# Redesigning an antibody Fv against an Escherichia Imm8 family immunity protein

Target, an Imm8 family immunity protein: MRLVIKFACVADGVNLRLWEPVDRRTIAEFIYLEIGEKGTKRTDGFTIRVATPQGLKKISTDNGIIAARPLVIMDEYNFHELWKWLECIVSSWLC

Starting Fv, numbered sequentially along each chain: VH: EVQLVESGGGLVKPGGSLKLSCAASGFDIGETSISWVRQSPEKRLEWVATIYHDGGSTYYPDSVKGRFTISRDNAKNTLYLQMSSLRSDDTAIYYCTRINIPREYRYYWGQGTILTVSS VL: DIVVTQSPKFMSTSAGDRVSITCKARQDFTESVNWYQQKPGQSPKLLIYRMDNQATGVPDRFTGSGSGTDFTLTISSVQSEDVADYFCQQKQHNPRTFGAGTKLELK

Structure prediction before any mutation:
């Protein structure tokens, strides 16, 4: 069984591969993934939040606590590096 | 039950300003992305603004960038569109819309509010 | 901005006919095309998302297809309640854009 990412987008449905933030150093965006077995049409949906340190400051908090799960933190947003990481974890449990 | 209700439309002279509201119910407005889409008298649809989940960004096309500002008030569960430097080609029905992520199967639209920009 | 060309502009057909509406662009959309139906006096309703996925509650007669730069909404057997305007939308990149629309009427 091999799992692959069949679709990925930001919160308003724009394809992740083609999405570009206004400022790569200041993001805190939800990313929706559809993951399924290679060669099938069935998928399960997953949500992650990808943020940079500066982007985290924009999230509303009580007492500075952020409770989003799962949270992925990058120094600077880069689609290629994010995608490599996502494919790695989806195809295996350890990267 | 999810509902979106737009208000605040009216008649404005060119160069004027107006603020539209979209009252949301049945979901928390800060936990989703919401957009404004307008429809001209010729029935052409145009996306004009999106605000992402709380902590996310705002986005605009070049046609309205610098003139329109999308915002929300989570305590009132209400989305806003502040419009300035209005032109006759901003005349349209303005809808607020919500995409149900991670399930992009349901797309909610309000009934719209009419903006007319005329001398 | 990415221009999306939708055709035909309007269509007059008979109940039970198979009809197709096309949406074309100069650049590949990576399957990020939605289709909407708008009946008179109503707001638009999502029919098809990401090229070929039916939205919840949409009748089976509505199907989407396509590849690359060419996308099609097909109504396999038109019914009287299908009289409406139809719009495609690309969500490939900002600014997301809509086709000019297709008006479907029955003879």
């Amino acid at each position: 069984m091999r799992l692959v990412i069949k679709f990925a987008c930001v919160a308003d449905g724009v394809n992740l591969r083609l999405w570009e933030p206004v400022d790569r150093r200041t993001i805190a965006e939800f990313i929706y993934l559809e993951i399924g077995e290679k060669g099938t049409k069935r998928t399960d949906g997953f949500t992650i939040r990808v943020a940079t340190p500066q982007g985290l400051k924009k999230i509303s908090t009580d007492n500075g606590i952020i409770a989003a799960r799962p949270l992925v933190i990058m120094d600077e947003y880069n689609f290629h590096e994010l995608w490599k990481w996502l494919e790695c974890i989806v195809s295996s449990w350890l990267c | 039950e999810v509902q979106l209700v737009e208000s605040g439309g009216g008649l404005v002279k060119p160069g004027g300003s107006l603020k539209l509201s979209c009252a949301a119910s049945g979901f928390d407005i800060g936990e989703t992305s919401i957009s404004w889409v307008r429809q001209s008298p010729e029935k052409r649809l145009e996306w004009v603004a999106t605000i992402y989940h709380d902590g996310g960004s705002t986005y605009y096309p070049d046609s309205v960038k610098g003139r329109f500002t999308i915002s929300r008030d989570n305590a009132k569960n209400t989305l806003y569109l502040q419009m300035s430097s209005l032109r006759s080609d901003d005349t349209a029905i303005y809808y607020c819309t919500r995409i149900n992520i991670p399930r992009e199967y349901r797309y909610y639209w309000g009934q719209g509010t009419i903006l007319t920009v005329s001398s | 901005d990415i221009v999306v060309t939708q055709s035909p502009k309007f269509m007059s057909t008979s109940a039970g006919d198979r009809v197709s509406i096309t949406c074309k662009a100069r650049q590949d959309f990576t399957e990020s095309v939605n289709w909407y139906q708008q009946k008179p006096g109503q707001s638009p309703k999502l029919l098809i998302y990401r090229m070929d996925n039916q939205a919840t509650g949409v009748p089976d007669r509505f199907t989407g297809s396509g590849s690359g730069t060419d996308f099609t909404l097909t109504i396999s057997s038109v019914q009287s309640e299908d009289v409406a305007d139809y719009f495609c939308q690309q969500k490939q990149h900002n600014p997301r854009t809509f086709g000019a629309g297709t008006k479907l009427e029955l003879k």

All structures and binding outcomes here are computer predictions, not laboratory measurements.

## Phenylalanine in place of VH Pro102, lysine in place of VL Arg96

If these changes are introduced, predicted binding is impaired. VH Pro102 in CDR-H3 rests on target Tyr32, and VL Arg96 in CDR-L3 forms a salt bridge with target Asp12. Lysine keeps the charge, but the mutant has no reliable pose to show what goes wrong. The starting Fv remains the working design.

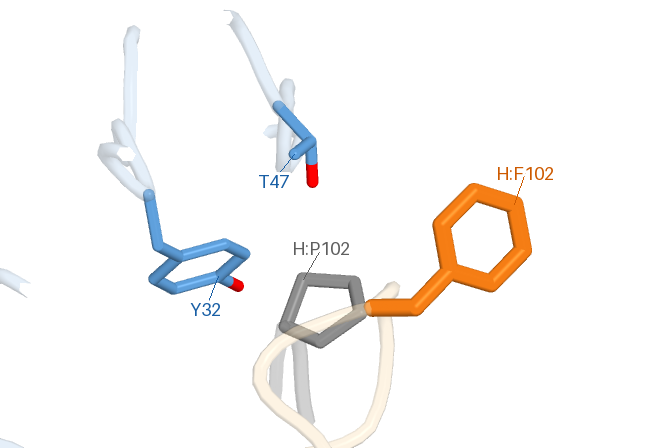
Phenylalanine replaces VH Pro102 near target Tyr32 and Thr47, with the old side chain gray, the new orange and the target blue. These views use one predicted model apiece and draw its polar contacts as dashes; the text goes by what most predictions agree on, which may be fewer bonds.

## Leucine in place of VH Asp54, VL Thr30 and VL Arg96, tryptophan in place of VH Gly55

This mutant is annotated as affinity-reducing in the prediction and is dropped. In CDR-H2, VH Asp54 hydrogen-bonds to target Arg49 and Ser60, and VH Gly55 grazes the surface; VL Thr30 has no lasting contact. The new pose is uncertain, but leucine can supply neither side-chain hydrogen bonds nor the salt bridge to target Asp12.

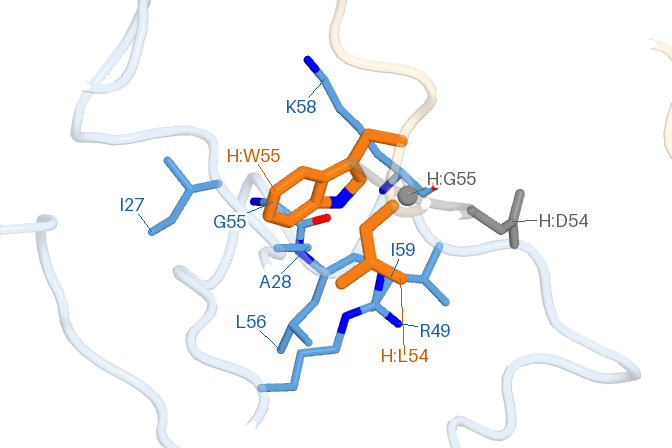
VH Leu54 and Trp55, overlaid on the earlier pose, appear with target Arg49, Lys58 and Ile59.

## Alanine in place of VH Thr58, tryptophan in place of VH Tyr105, leucine in place of VL Gln92, threonine in place of VL His93

The predicted verdict is greatly improved binding, and this becomes the working design. VH Trp105 packs against target Phe7 and Tyr32, where tyrosine made no stable contact, while VH Ala58 only brushes target Val22. In CDR-L3, both new residues keep their predecessors' contact with target Leu18. VL Leu92 also reaches target Asn15, and VL Thr93 hydrogen-bonds to the target Leu18 backbone. VL Ser32 and Lys91 gain hydrogen bonds to target Asn15.

Better coverage of hydrophobic side chains plausibly helps, though no single change can take the credit.

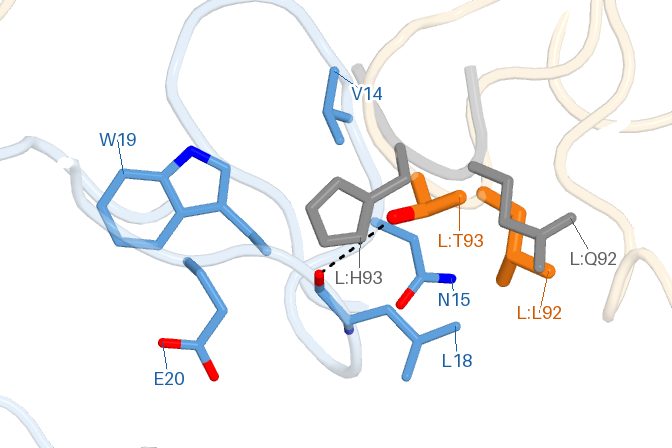
VL Leu92 and Thr93 replace glutamine and histidine beside target Asn15 and Leu18.

## Isoleucine in place of VH Tyr59, methionine in place of VH Trp105, histidine in place of VL Leu92, valine in place of VL Arg96

With these changes, modelled binding is severely impaired. They remove the VH Tyr59 ring from target Trp19, Pro21 and Val22, both recently gained hydrophobic contact residues, and the charge facing target Asp12. Without a dependable pose, the loss cannot be apportioned.

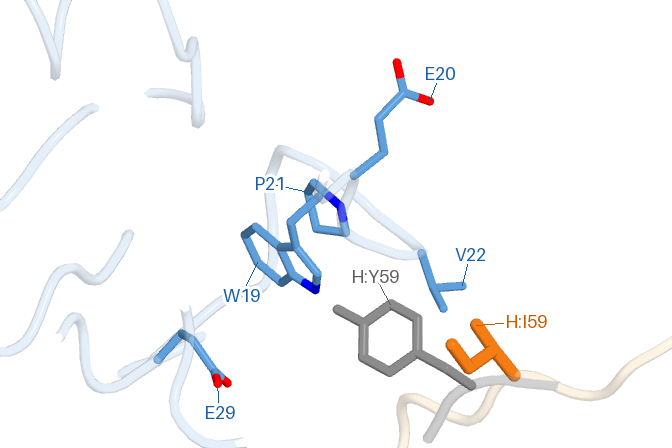
Isoleucine replaces VH Tyr59 near target Trp19, Pro21 and Val22.

## Arginine in place of VH Ser33, isoleucine in place of VL Leu92

The computed annotation is strongly affinity-reducing. VH Ser33 in CDR-H1 skims target Ala11 and Asp12. Arginine may be too long for that space, or the branching of isoleucine may fit poorly against target Leu18; the pose is too uncertain to tell.

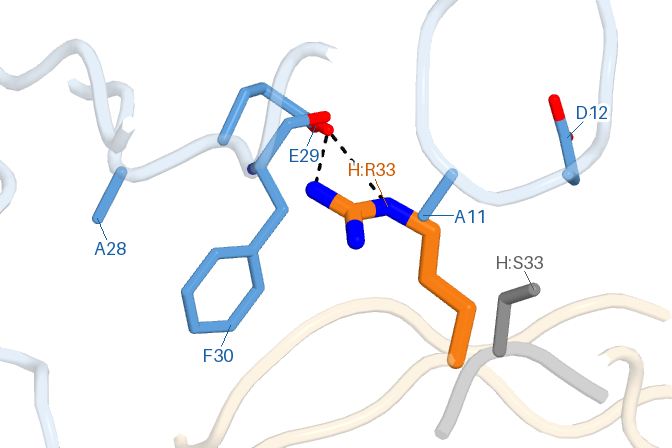
Arginine replaces VH Ser33 near target Ala11 and Asp12.

## Alanine in place of VH Ser33, methionine in place of VH Tyr52

The verdict is essentially unchanged predicted binding, so the working design stays. VH Ala33 sits more snugly against target Ala11 and Asp12. VH Met52 preserves tyrosine's packing on target Val10, Asp12 and Glu29 but loses its hydrogen bond to the aspartate. A gain and a loss may cancel.

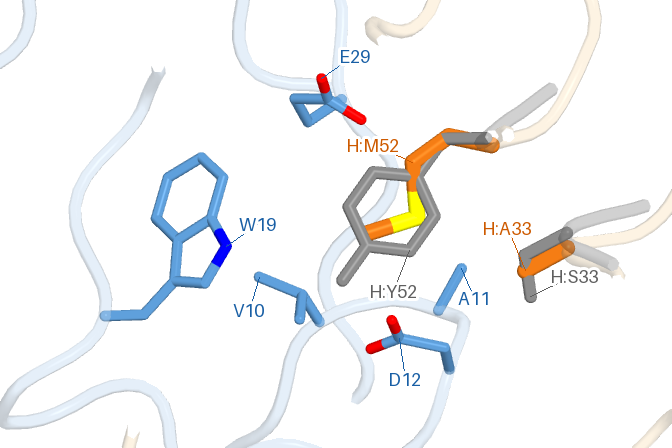
VH Ala33 and Met52 are shown with target Val10, Ala11, Asp12 and Glu29.

## Alanine in place of VH Asp54, histidine in place of VL Asn94

If this pair is introduced, expected binding falls sharply. VH Ala54 exchanges the hydrogen bonds to target Arg49 and Ser60 for packing on target Ile27, and VL His94 loses asparagine's light touch on target Val14 and Trp19. Contacts shift elsewhere too, suggesting that the aspartate helps position the Fv.

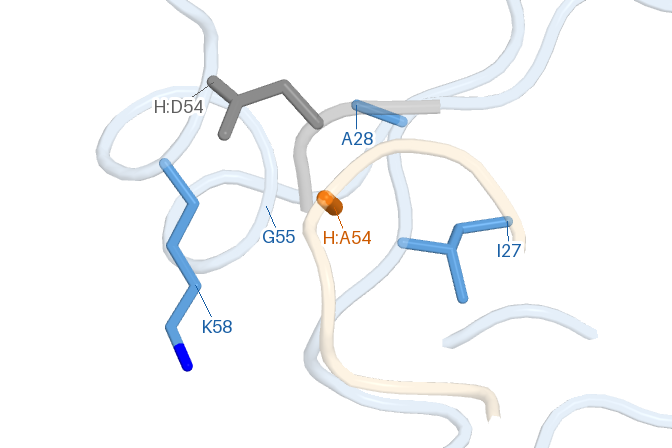
Alanine replaces VH Asp54 near target Ile27 and Ala28, with the old binder overlaid on the new pose.

## Histidine in place of VL Leu92, serine in place of VL Thr93

The prediction marks this mutant as affinity-reducing. Both residues still touch target Leu18, but the backbone hydrogen bond there and the packing on target Asn15 disappear. These more polar side chains probably cover the loop less well.

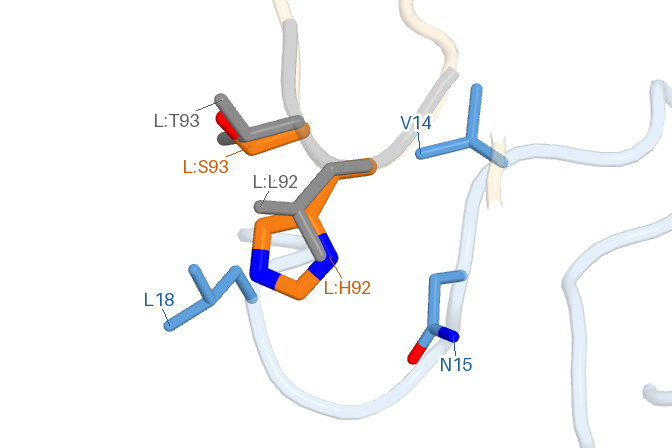
VL His92 and Ser93 are shown with target Asn15 and Leu18.

## Glutamate in place of VH Asp54, phenylalanine in place of VH Gly55, tyrosine in place of VL Thr93, tryptophan in place of VL Arg96

The modelled verdict is greatly reduced binding. VH Phe55 packs broadly around target Ala28 and Ile59, and VL Trp96 meets target Asp12 and Val14. However, the salt bridge is gone, VH Glu54 fails to reproduce aspartate's hydrogen bonds, and VL Tyr93 loses threonine's. Added bulk apparently cannot replace well-placed polar contacts.

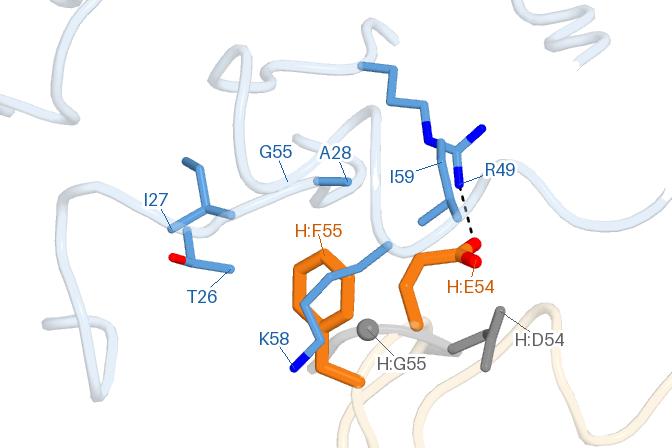
VH Glu54 and Phe55 appear with target Ala28, Arg49 and Ile59, with the old binder overlaid on the new pose.

## Leucine in place of VL Lys91, isoleucine in place of VL Asn94

With these two changes, predicted binding is heavily impaired. VL Lys91 hydrogen-bonds to the backbone of target Asp12 and Asn15, whereas leucine only grazes that loop, and VL Ile94 finds no stable partner. VL Ser32 and Thr93 also lose their hydrogen bonds, so lysine may support a wider network.

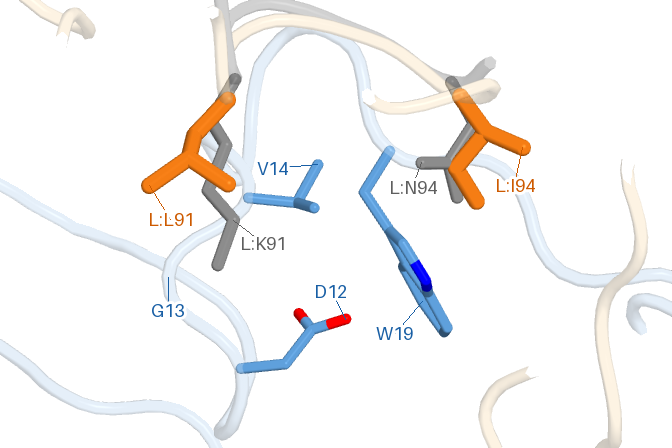
VL Leu91 and Ile94 are shown with target Asp12, Gly13, Val14 and Trp19.

## Isoleucine in place of VH Gly56, glycine in place of VL Glu31

The predicted annotation is affinity-reducing. VH Ile56 packs on target Thr26, Gly55 and Lys58, where glycine made only glancing contacts, and VL Gly31 just reaches target Phe7. Although new hydrogen bonds form, the backbone bonds from VH Asp54 to target Arg49 and VH Ser57 to target Glu29 break. The larger residue may displace CDR-H2.

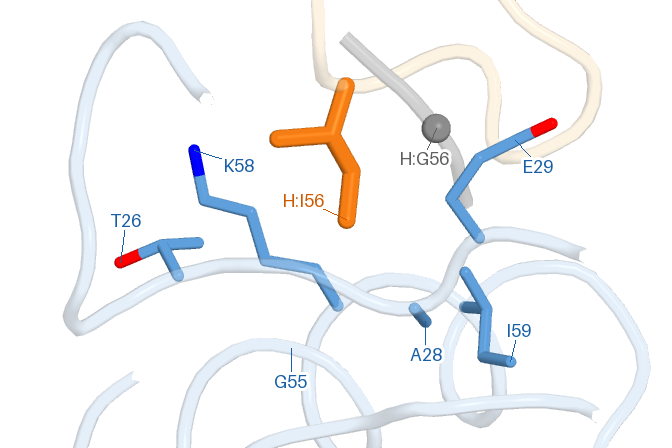
Isoleucine replaces VH Gly56 near target Thr26, Gly55 and Lys58.

## Histidine in place of VH Tyr52, serine in place of VH Pro102, proline in place of VL Ser32, glycine in place of VL Thr93

The computed verdict is much weaker binding. VH His52 hydrogen-bonds to target Glu29 but leaves target Val10 and Asp12. VH Ser102 trades packing on target Tyr32 for a backbone hydrogen bond, while VL Pro32 and Gly93 lose hold of target Asn15 and Leu18. These scattered losses likely add up.

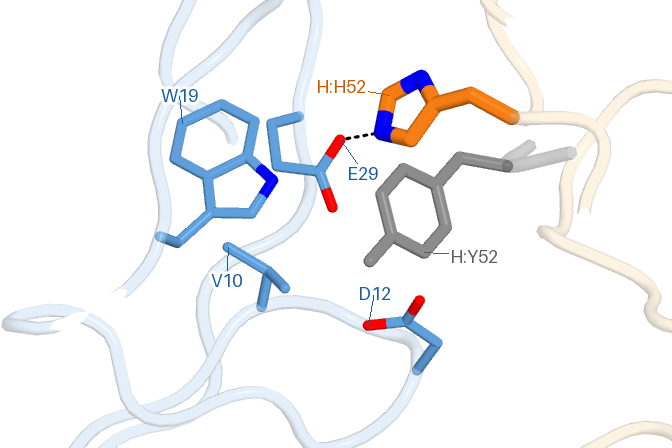
Histidine replaces VH Tyr52 near target Val10, Asp12 and Glu29.

## Asparagine in place of VH Ile99, valine in place of VL Thr93

If these changes are made, modelled binding drops steeply, and no trustworthy pose emerges. VH Ile99 in CDR-H3 packs against target Asp12, which a polar replacement may do poorly. Valine resembles threonine in shape but lacks its hydrogen-bonding hydroxyl.

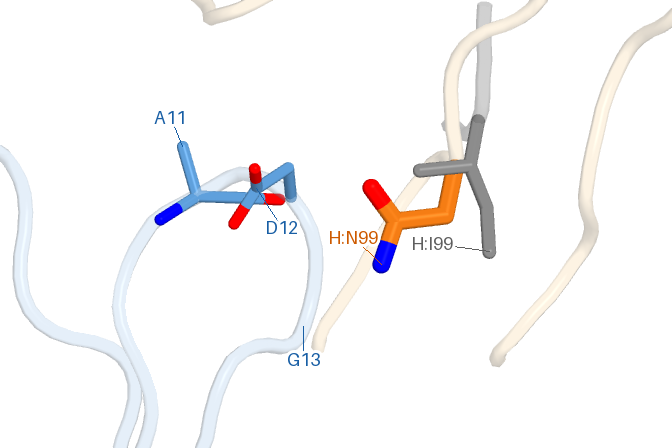
Asparagine replaces VH Ile99 near target Ala11, Asp12 and Gly13.

## Asparagine in place of VH Ser57, tryptophan in place of VL Glu31

This pair is annotated as strongly affinity-reducing in the model. VH Asn57 bonds to the target Thr26 backbone instead of target Glu29. VL Trp31 gains packing on target Phe7, but neighbouring VL Ser32 releases target Asn15. These exchanges do not clearly explain so large a loss.

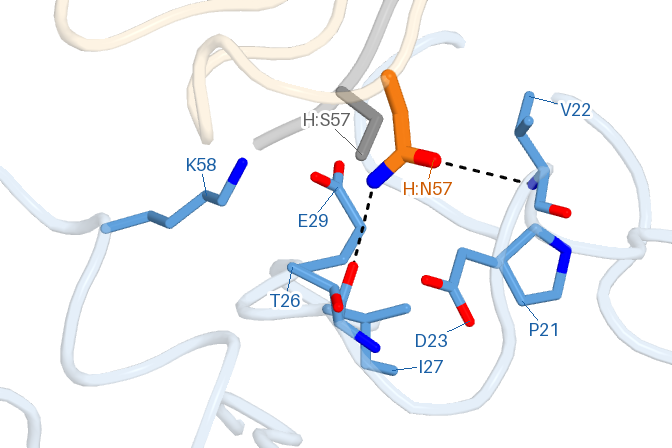
Asparagine replaces VH Ser57 near target Thr26 and Glu29.

## Alanine in place of VH Ser33, aspartate in place of VH Ser57

The verdict is improved predicted binding, and this mutant becomes the working design. VH Ala33 again packs on target Ala11 and Asp12, now with VH Tyr52 retained. VH Asp57 keeps serine's backbone hydrogen bond to target Glu29 and adds a salt bridge to target Lys58. That attraction may outweigh repulsion from the nearby glutamate, though neither change is tested alone.

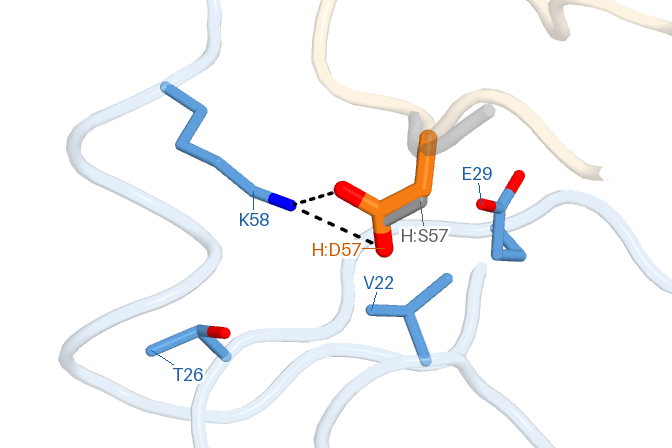
Aspartate replaces VH Ser57 near target Glu29 and Lys58.

## Leucine in place of VH Tyr52, tyrosine in place of VL Ser32

With these changes, expected binding is impaired. VL Tyr32 keeps the hydrogen bond to target Asn15 and adds contacts with target Phe7 and Ala8. VH Leu52, however, loses packing on target Val10 and Ala11 and the hydrogen bond to target Asp12. Since methionine reaches target Val10 and is tolerated alongside VH Ala33, reach may matter here.

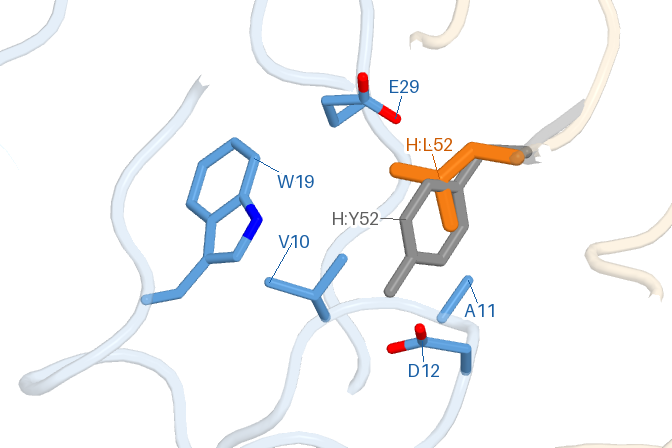
Leucine replaces VH Tyr52 near target Val10, Ala11 and Asp12.

## What this target wants from a binder

The best design carries VH Ala33, Asp57, Ala58 and Trp105 with VL Leu92 and Thr93. Its interface is modelled with confidence, and it is predicted to bind far better than the starting Fv.

Its sequence is: VH: EVQLVESGGGLVKPGGSLKLSCAASGFDIGETAISWVRQSPEKRLEWVATIYHDGGDAYYPDSVKGRFTISRDNAKNTLYLQMSSLRSDDTAIYYCTRINIPREWRYYWGQGTILTVSS VL: DIVVTQSPKFMSTSAGDRVSITCKARQDFTESVNWYQQKPGQSPKLLIYRMDNQATGVPDRFTGSGSGTDFTLTISSVQSEDVADYFCQQKLTNPRTFGAGTKLELK

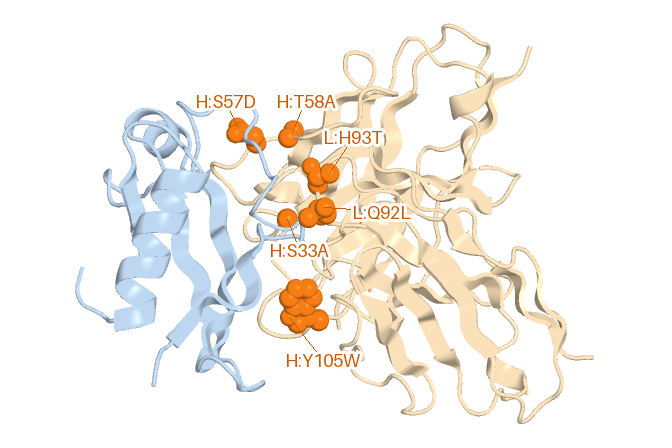
The final complex shows the target in pale blue, the binder in pale orange and the changed side chains as orange spheres.

The predictions favor surrounding target Asp12 with a positive charge at VL Arg96, hydrogen bonds from VH Tyr52 and VL Lys91, and packing from a small VH Ala33 and hydrophobic VH Ile99 and Ile101. They favor aromatic rings at VH Trp105, against target Phe7 and Tyr32, and at VH Tyr59, against target Trp19, Pro21 and Val22. VL Leu92 and Thr93 suit target Leu18, while VL Arg50 pairs with target Glu34. In CDR-H2, short acidic side chains are preferred, with VH Asp54 bonding to target Ser60 and VH Asp57 to target Lys58.

The predictions disfavor replacing VL Arg96 or VH Asp54, enlarging VH Gly55 or Gly56, and trading polar contacts for bulk. Because every mutant combines changes, these preferences for individual positions remain inferences.